Substitutions in a nanobody directed at a Vulgatibacter DUF2203 protein

The target was a DUF2203 domain-containing protein from Vulgatibacter.

Target sequence: MPSRLFSQSEANSLVPTLQLSFATISEMRSGVEELLADLASGDPTRIAGILRGEEPVPPGEEPRIEKLQSLIVELGEAVESVVAQGVIIQELDPGMVDFPSLFDGRVVLLSWQYGEHAVEYFHELDDGFESRAPLPDAHPVLH

Starting nanobody, numbered sequentially along the chain: QVQLQESGGGLVQPGGSLRLSCAASGTILYLGLMGWYRQAPGKERELVASIFLDIFKSYAESVEGRFTISRDNVKNTLYLQMNSLKPEDTAMYYCRDEMKGSWGQGTQVTVSS

The predicted pose of the binder on its target:
């Protein structure tokens, strides 16, 4: 069960903060992606082992690996700050977020994508973000 | 902390398909480098597929084009879709949260004629 249920009004109150958060998250995600593309050790098994500290860092890649680890930590902290609000992150770039909500006696997901001015869509728990539909006009979400 | 539970294994004929699930009890799939591993009898555990955020997915050469890793952040569940299964794919399959080092208990996949 979700740790928090949102009304549309409550979800909308987070939108300004989420816009700022995902601008920062998008920058950090791009940095991670760039560092991964620059690593000469492209073997996925080896990269995973290096990040876990179970494989040695290849000579000459130490600064990039250290930067990658640091940036992953920073990205993780930014993501955790968003998730701590009770929000579900679907994508980091573009930022795509679901808010658990109660609608007609059932739990649904209010949805928001970075750049949208307000929370205006929802989808069912078993549906994807892409299946979202407009919220009915001015209808209360029970809270 | 994070606990991982695999399911979806079973007995299947060569050429068949299975979808493995890894349910996470915790908040972690959003942040993770996640992997599927397998261990056949008498062999070492090997990485089969990995997924990092929405940035990359990677696969062992032996499964490339046949297996697909994915996740559902609402259900906090990692998946491995396995198509065109071969007897060589027979193994115990495990999911792992690579950032925390956590392992699931495993689910057996057996491909036999």
């Amino acid at each position: 069960m979700p740790s928090r249920l949102f009304s549309q009004s409550e979800a909308n109150s987070l939108v300004p903060t989420l816009q700022l958060s995902f601008a920062t998250i998008s920058e950090m995600r791009s940095g991670v992606e760039e560092l991964l593309a620059d690593l000469a050790s492209g073997d996925p098994t080896r990269i995973a082992g290096i990040l876990r500290g179970e494989e040695p860092v290849p000579p000459g890649e130490e600064p990039r690996i250290e930067k990658l680890q640091s940036l992953i930590v920073e990205l993780g902290e930014a993501v955790e700050s968003v998730v701590a609000q009770g929000v579900i992150i679907q994508e980091l770039d573009p930022g795509m977020v679901d808010f658990p909500s109660l609608f007609d006696g059932r739990v649904v997901l209010l949805s928001w994508q970075y750049g949208e001015h307000a929370v205006e869509y929802f989808h069912e728990l078993d549906d994807g973000f892409e299946s979202r539909a407009p919220l009915p006009d001015a209808h209360p979400v029970l809270h | 902390q994070v606990q991982l539970q695999e399911s979806g294994g079973g007995l299947v004929q060569p050429g068949g398909s299975l979808r493995l699930s890894c349910a996470a009890s915790g908040t972690i799939l959003y942040l993770g480098l996640m992997g599927w591993y397998r261990q056949a009898p008498g062999k070492e555990r090997e990485l089969v597929a990995s997924i990092f955020l929405d940035i990359f997915k990677s696969y062992a050469e032996s499964v490339e084009g046949r297996f697909t890793i994915s996740r559902d952040n609402v259900k906090n569940t990692l998946y491995l879709q396995m198509n065109s299964l071969k007897p060589e794919d027979t193994a115990m399959y495990y999911c792992r949260d690579e950032m925390k080092g956590s392992w699931g208990q495993g689910t057996q996949v057996t491909v036999s004629s």

All structures and binding effects described here were computed, and none was measured.

1. The first design changed D to S at position 54 and F to Y at position 56, both in CDR2, and ranked lower than the starting nanobody, which remained the template for further substitutions. Binder D54 had held target R29 through a salt bridge and a backbone hydrogen bond, whereas serine found no lasting partner. The tyrosine kept the contact with target L36 and added P44, so the missing charge pair was the likelier cause.

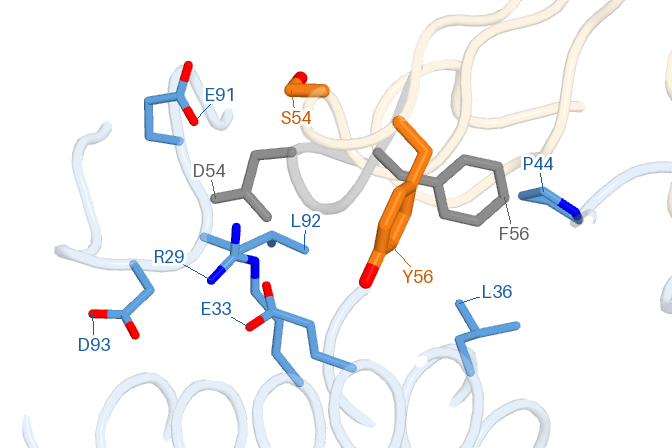
D to S at position 54 and F to Y at position 56 near target R29, L36 and P44, with old side chains gray, new ones orange and target residues blue. The close-ups each come from a single predicted structure, whose polar contacts are dashed; the discussion ignores those that don't recur across predictions.

2. Substituting L to H at position 31 in CDR1 and F to W at position 56 was predicted to be neutral, and neither was kept. The leucine had rested on target helix residues G76, V79 and E80, while the more polar histidine only grazed V79. The tryptophan exchanged target L36 for G42 and P44. Losses and gains may have cancelled.

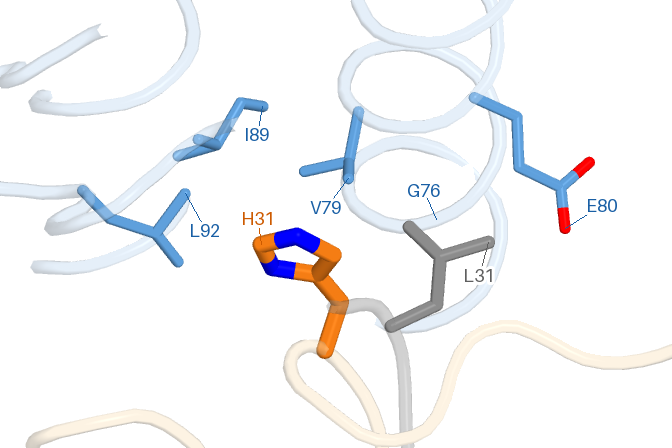
L to H at position 31, beside target G76, V79 and E80.

3. With Y to F at position 30 in CDR1 and D to S at position 54, the modelled interaction became weaker. The tyrosine had only skimmed the target, and without its hydroxyl the ring settled against target I89, Q90 and L92. Serine again gave up the salt bridge to target R29, which probably outweighed the added packing.

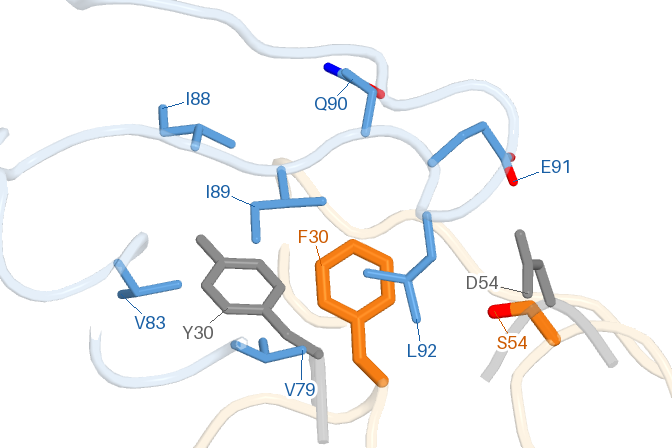
Y to F at position 30 and D to S at position 54, with target I89, Q90 and L92.

4. The combination of Y to R at position 30 and S to K at position 58 in CDR2 ranked about level with the template and was set aside. Arginine made no persistent contact, and lysine brushed target D43 where serine had lain against P44. Apparently neither original side chain had contributed much.

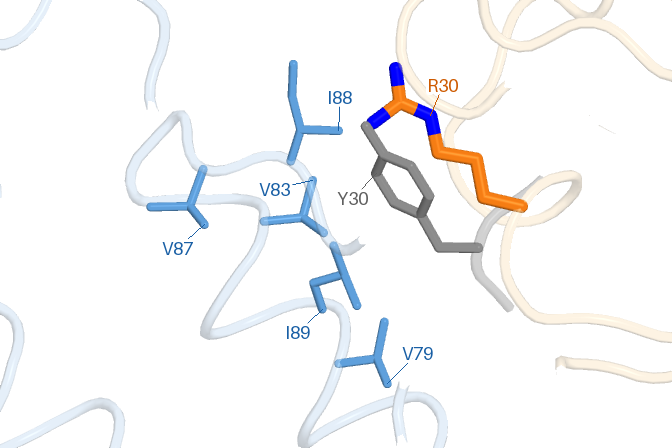
Y to R at position 30, near target V79, V83 and I89.

5. Changing F to L at position 56 and R to Y at position 96 in CDR3 was predicted to impair binding. Leucine met target G42 and P44 instead of L36, and the uncharged tyrosine offered nothing in place of the salt bridge from binder R96 to target E54. Hydrogen bonds to target R29 and I89 also disappeared. Either substitution could have been responsible.

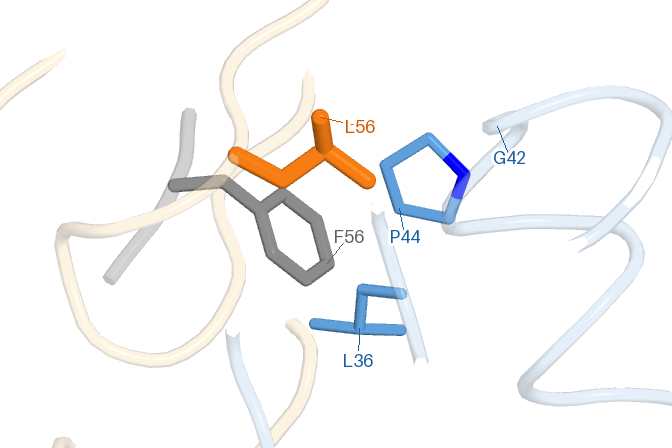
F to L at position 56, with target L36, G42 and P44.

6. A design carrying Y to M at position 30 and S to E at position 50 in CDR2 ranked higher and became the template. The flexible, nonpolar methionine lay against target I89 and L92. Glutamate formed a salt bridge with target R52, where serine had merely grazed P44. Binder E98 lost its own bridge to that arginine, and binder D54 and N73 lost hydrogen bonds, but one or both of the new interactions seemed to more than compensate.

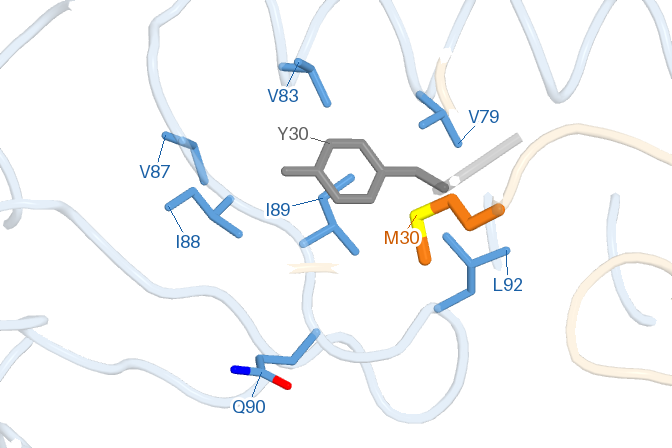
Y to M at position 30, among target V79, I89 and L92.

7. The pairing of L to I at position 33 in CDR1 with D to N at position 54 was inferior by the score. Leucine had contacted target A48 and R52, but isoleucine scarcely reached A48. Asparagine, similar in size to aspartate but neutral, lost the salt bridge to target R29, suggesting that charge mattered there. Target R52 also switched its bridge from binder E50 back to E98.

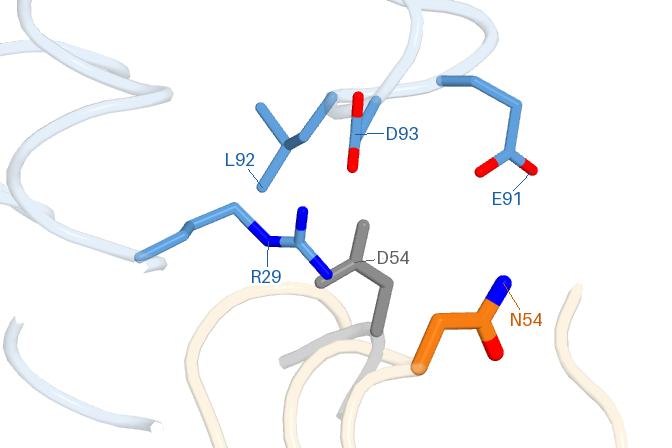
D to N at position 54, near target R29 and E91.

8. The modelled interaction grew much weaker with F to Y at position 52 in CDR2 and D to E at position 54. Binder F52 had occupied a hydrophobic patch formed by target V32, L36, L51 and I72. Tyrosine retained only I72, perhaps because its hydroxyl was costly to bury. Glutamate preserved the negative charge yet lost target R29, so that salt bridge appeared to depend on side-chain length as well.

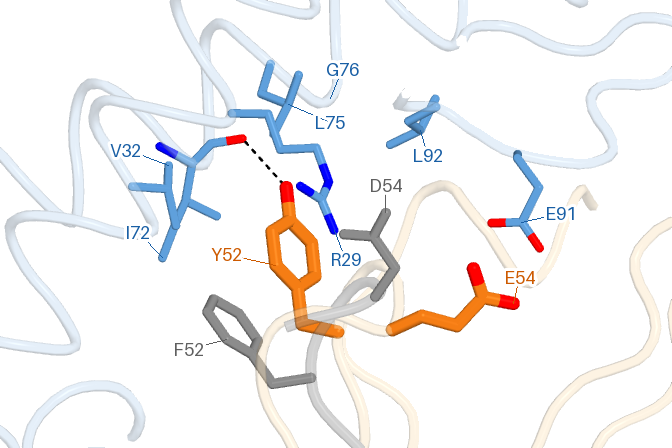
F to Y at position 52 and D to E at position 54, with target R29, V32 and I72.

9. Substituting F to N at position 52 and L to T at position 53 was predicted to be strongly deleterious. These CDR2 neighbours had together covered target V32, L36, L51, I72 and L75, a nonpolar surface presumably ill suited to smaller, polar side chains. The nanobody could not be placed reliably on the target, leaving the new contacts unknown.

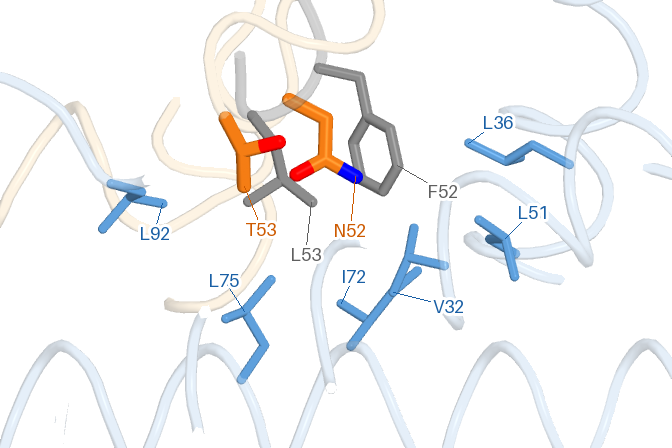
F to N at position 52 and L to T at position 53, with target V32, L36, I72 and L75.

10. With L to F at position 33 and I to R at position 55 in CDR2, the design ranked lower. Isoleucine had spanned target R29, V32, E33 and L36, whereas arginine met only R29, whose like charge probably repelled it. The phenylalanine touched target P44 and A48 in place of A48 and R52. The nanobody shifted its position, and binder E50 lost its salt bridge.

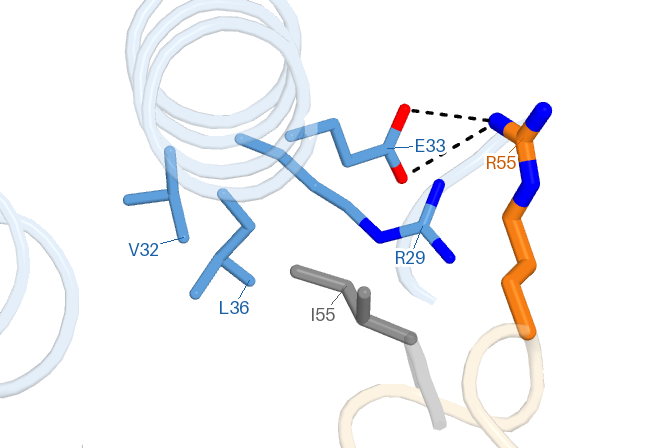
I to R at position 55, facing target R29, V32, E33 and L36.

11. The substitutions L to I at position 31 and I to L at position 55 were predicted to improve binding, and both entered the template. Binder I31 stayed on target G76 and V79, binder L55 stayed on target V32, E33 and L36, and binder I28 gained target V79. Altered branching may have fitted the helical surfaces more closely while preserving hydrophobicity, although the contacts did not clearly explain the gain.

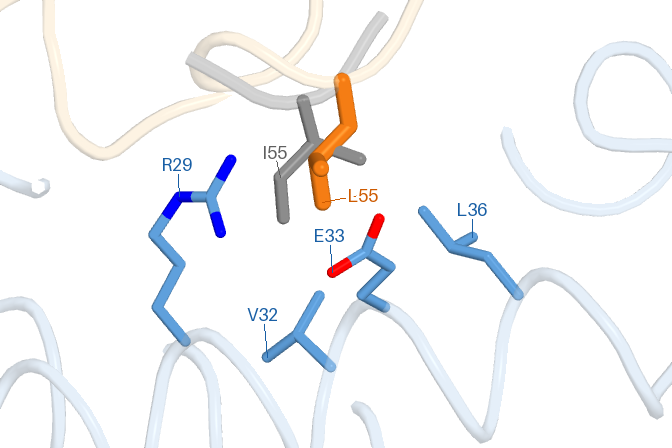
I to L at position 55, facing target V32, E33 and L36.

12. In CDR3, E to Q at position 98 with M to F at position 99 was superior by the score, and this design became the template. Methionine had only brushed target L51 and I72, while the phenylalanine ring packed against both, as binder F52 gave up its contact with the former. Glutamine remained against target R52. Fuller coverage of the hydrophobic patch was a plausible explanation, though neither substitution was tested alone.

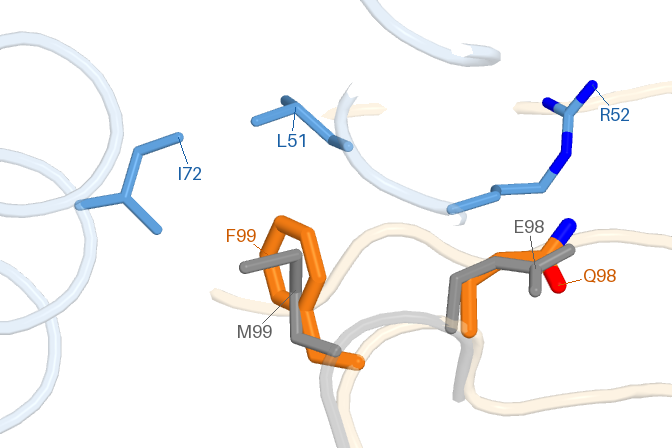
E to Q at position 98 and M to F at position 99, with target L51, R52 and I72.

13. A design with I to R at position 31 and L to F at position 55 ranked far lower. Arginine gained a salt bridge to target E80 but abandoned G76 and V79, and phenylalanine touched the same target residues as leucine had. The ion pair may have been a poor exchange for nonpolar packing, or the ring may have been too bulky. The contacts alone did not account for so large a drop.

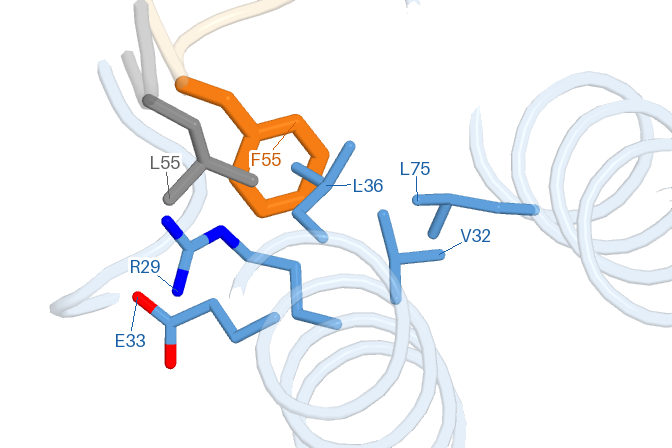
L to F at position 55, beside target R29, V32, E33 and L36.

14. Changing F to A at position 56 and Q to H at position 98 weakened the modelled interaction. The phenylalanine had covered target P44 and A48, but alanine hardly reached P44, and binder L33 also lost target A48. Since histidine preserved the contact with target R52, removal of the ring at position 56 was the more likely cause.

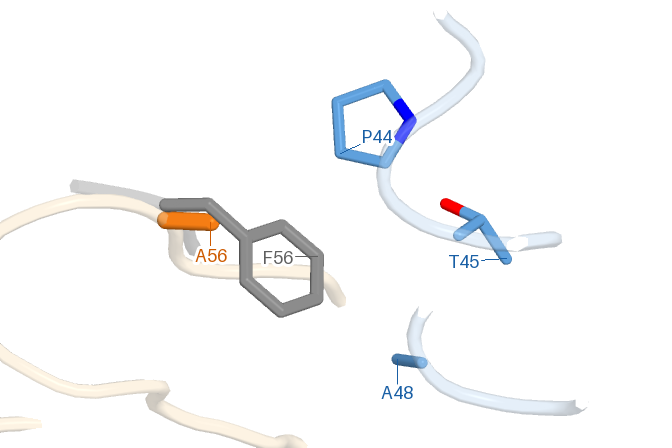
F to A at position 56, near target P44, T45 and A48.

15. Together, L to T at position 33 and F to W at position 52 were predicted to impair binding severely. Threonine lost the leucine's contact with target A48. Tryptophan kept target I72 but lay on A48 and L51 instead of V32 and L36, while binder L55 and F99 lost target L36 and L51, respectively. The larger ring seemed to disturb the packing of its neighbours.

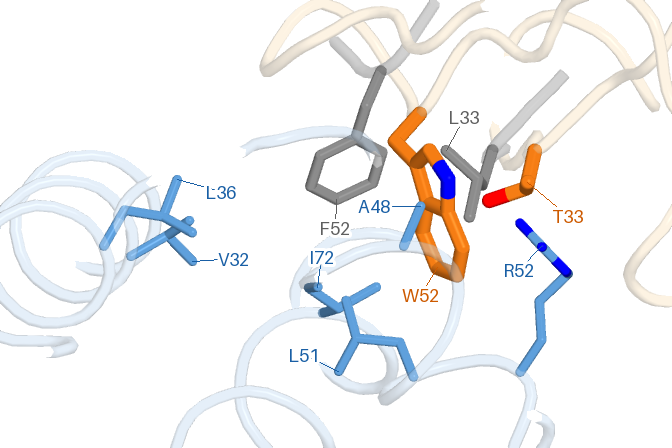
L to T at position 33 and F to W at position 52, with target L36, A48, L51 and I72.

16. The design combining M to L at position 30 and D to Q at position 54 was far inferior by the score. Leucine kept target I89 but not L92, and binder I28 lost target E80 and V83. Glutamine formed hydrogen bonds to target E91 and the backbone of D93, which apparently could not make up for the lost packing and the broken salt bridge to target R29.

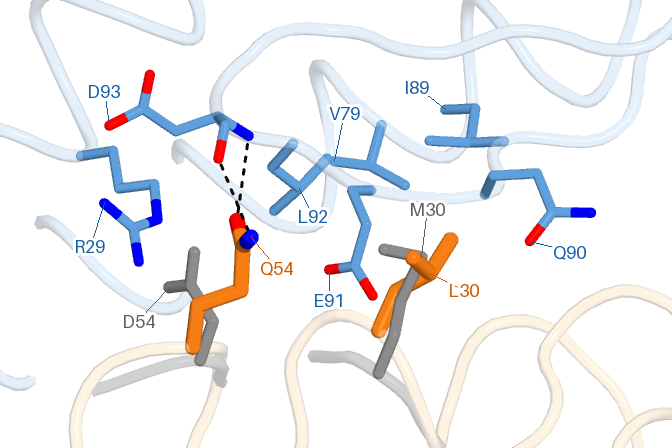
M to L at position 30 and D to Q at position 54, with target R29, I89, E91 and D93.

17. Substituting L to W at position 33 and Q to D at position 98 was predicted to be deleterious. Both residues gained contacts: tryptophan added target L51 to A48, and aspartate formed a salt bridge with target R52. However, binder F52 lost target V32 and binder F56 lost target A48, possibly through crowding by the tryptophan.

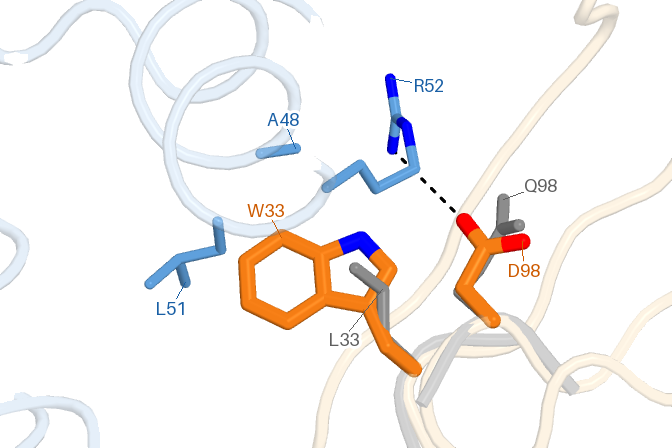
L to W at position 33 and Q to D at position 98, with target A48, L51 and R52.

Design 12 was the best overall and ranked far higher than the starting nanobody, with a confidently predicted interface. It carried the new residues M30, I31, E50, L55, Q98 and F99.

Final sequence: QVQLQESGGGLVQPGGSLRLSCAASGTILMIGLMGWYRQAPGKERELVAEIFLDLFKSYAESVEGRFTISRDNVKNTLYLQMNSLKPEDTAMYYCRDQFKGSWGQGTQVTVSS

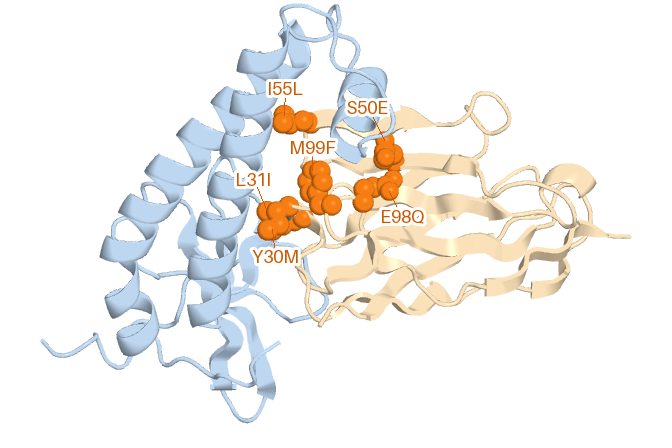
The final complex, with the target pale blue, the binder pale orange and the substituted side chains as orange spheres.

The predictions favored a closely fitted hydrophobic centre. Binder F52, L53, L55 and F99 covered target V32, L36, L51, I72 and L75. Around them, binder M30 reached target I89 and L92, binder I31 lay on target G76, V79 and E80, and binder L33 and F56 covered the region of target P44 and A48. Two acidic side chains complemented this packing, with binder D54 paired to target R29 and binder E50 to target R52. Neutral glutamine sufficed at binder position 98.

Because substitutions came in pairs, the preference at each binder position remained an inference. Every design that replaced D54, F52 or L33 ranked lower, even when the replacement was conservative. The predictions also disfavored designs with arginine or phenylalanine at position 55, or alanine at position 56. In general they favored a short acid facing target R29 and nonpolar side chains of matched size, and an added salt bridge or hydrogen bond was no assurance of a higher rank.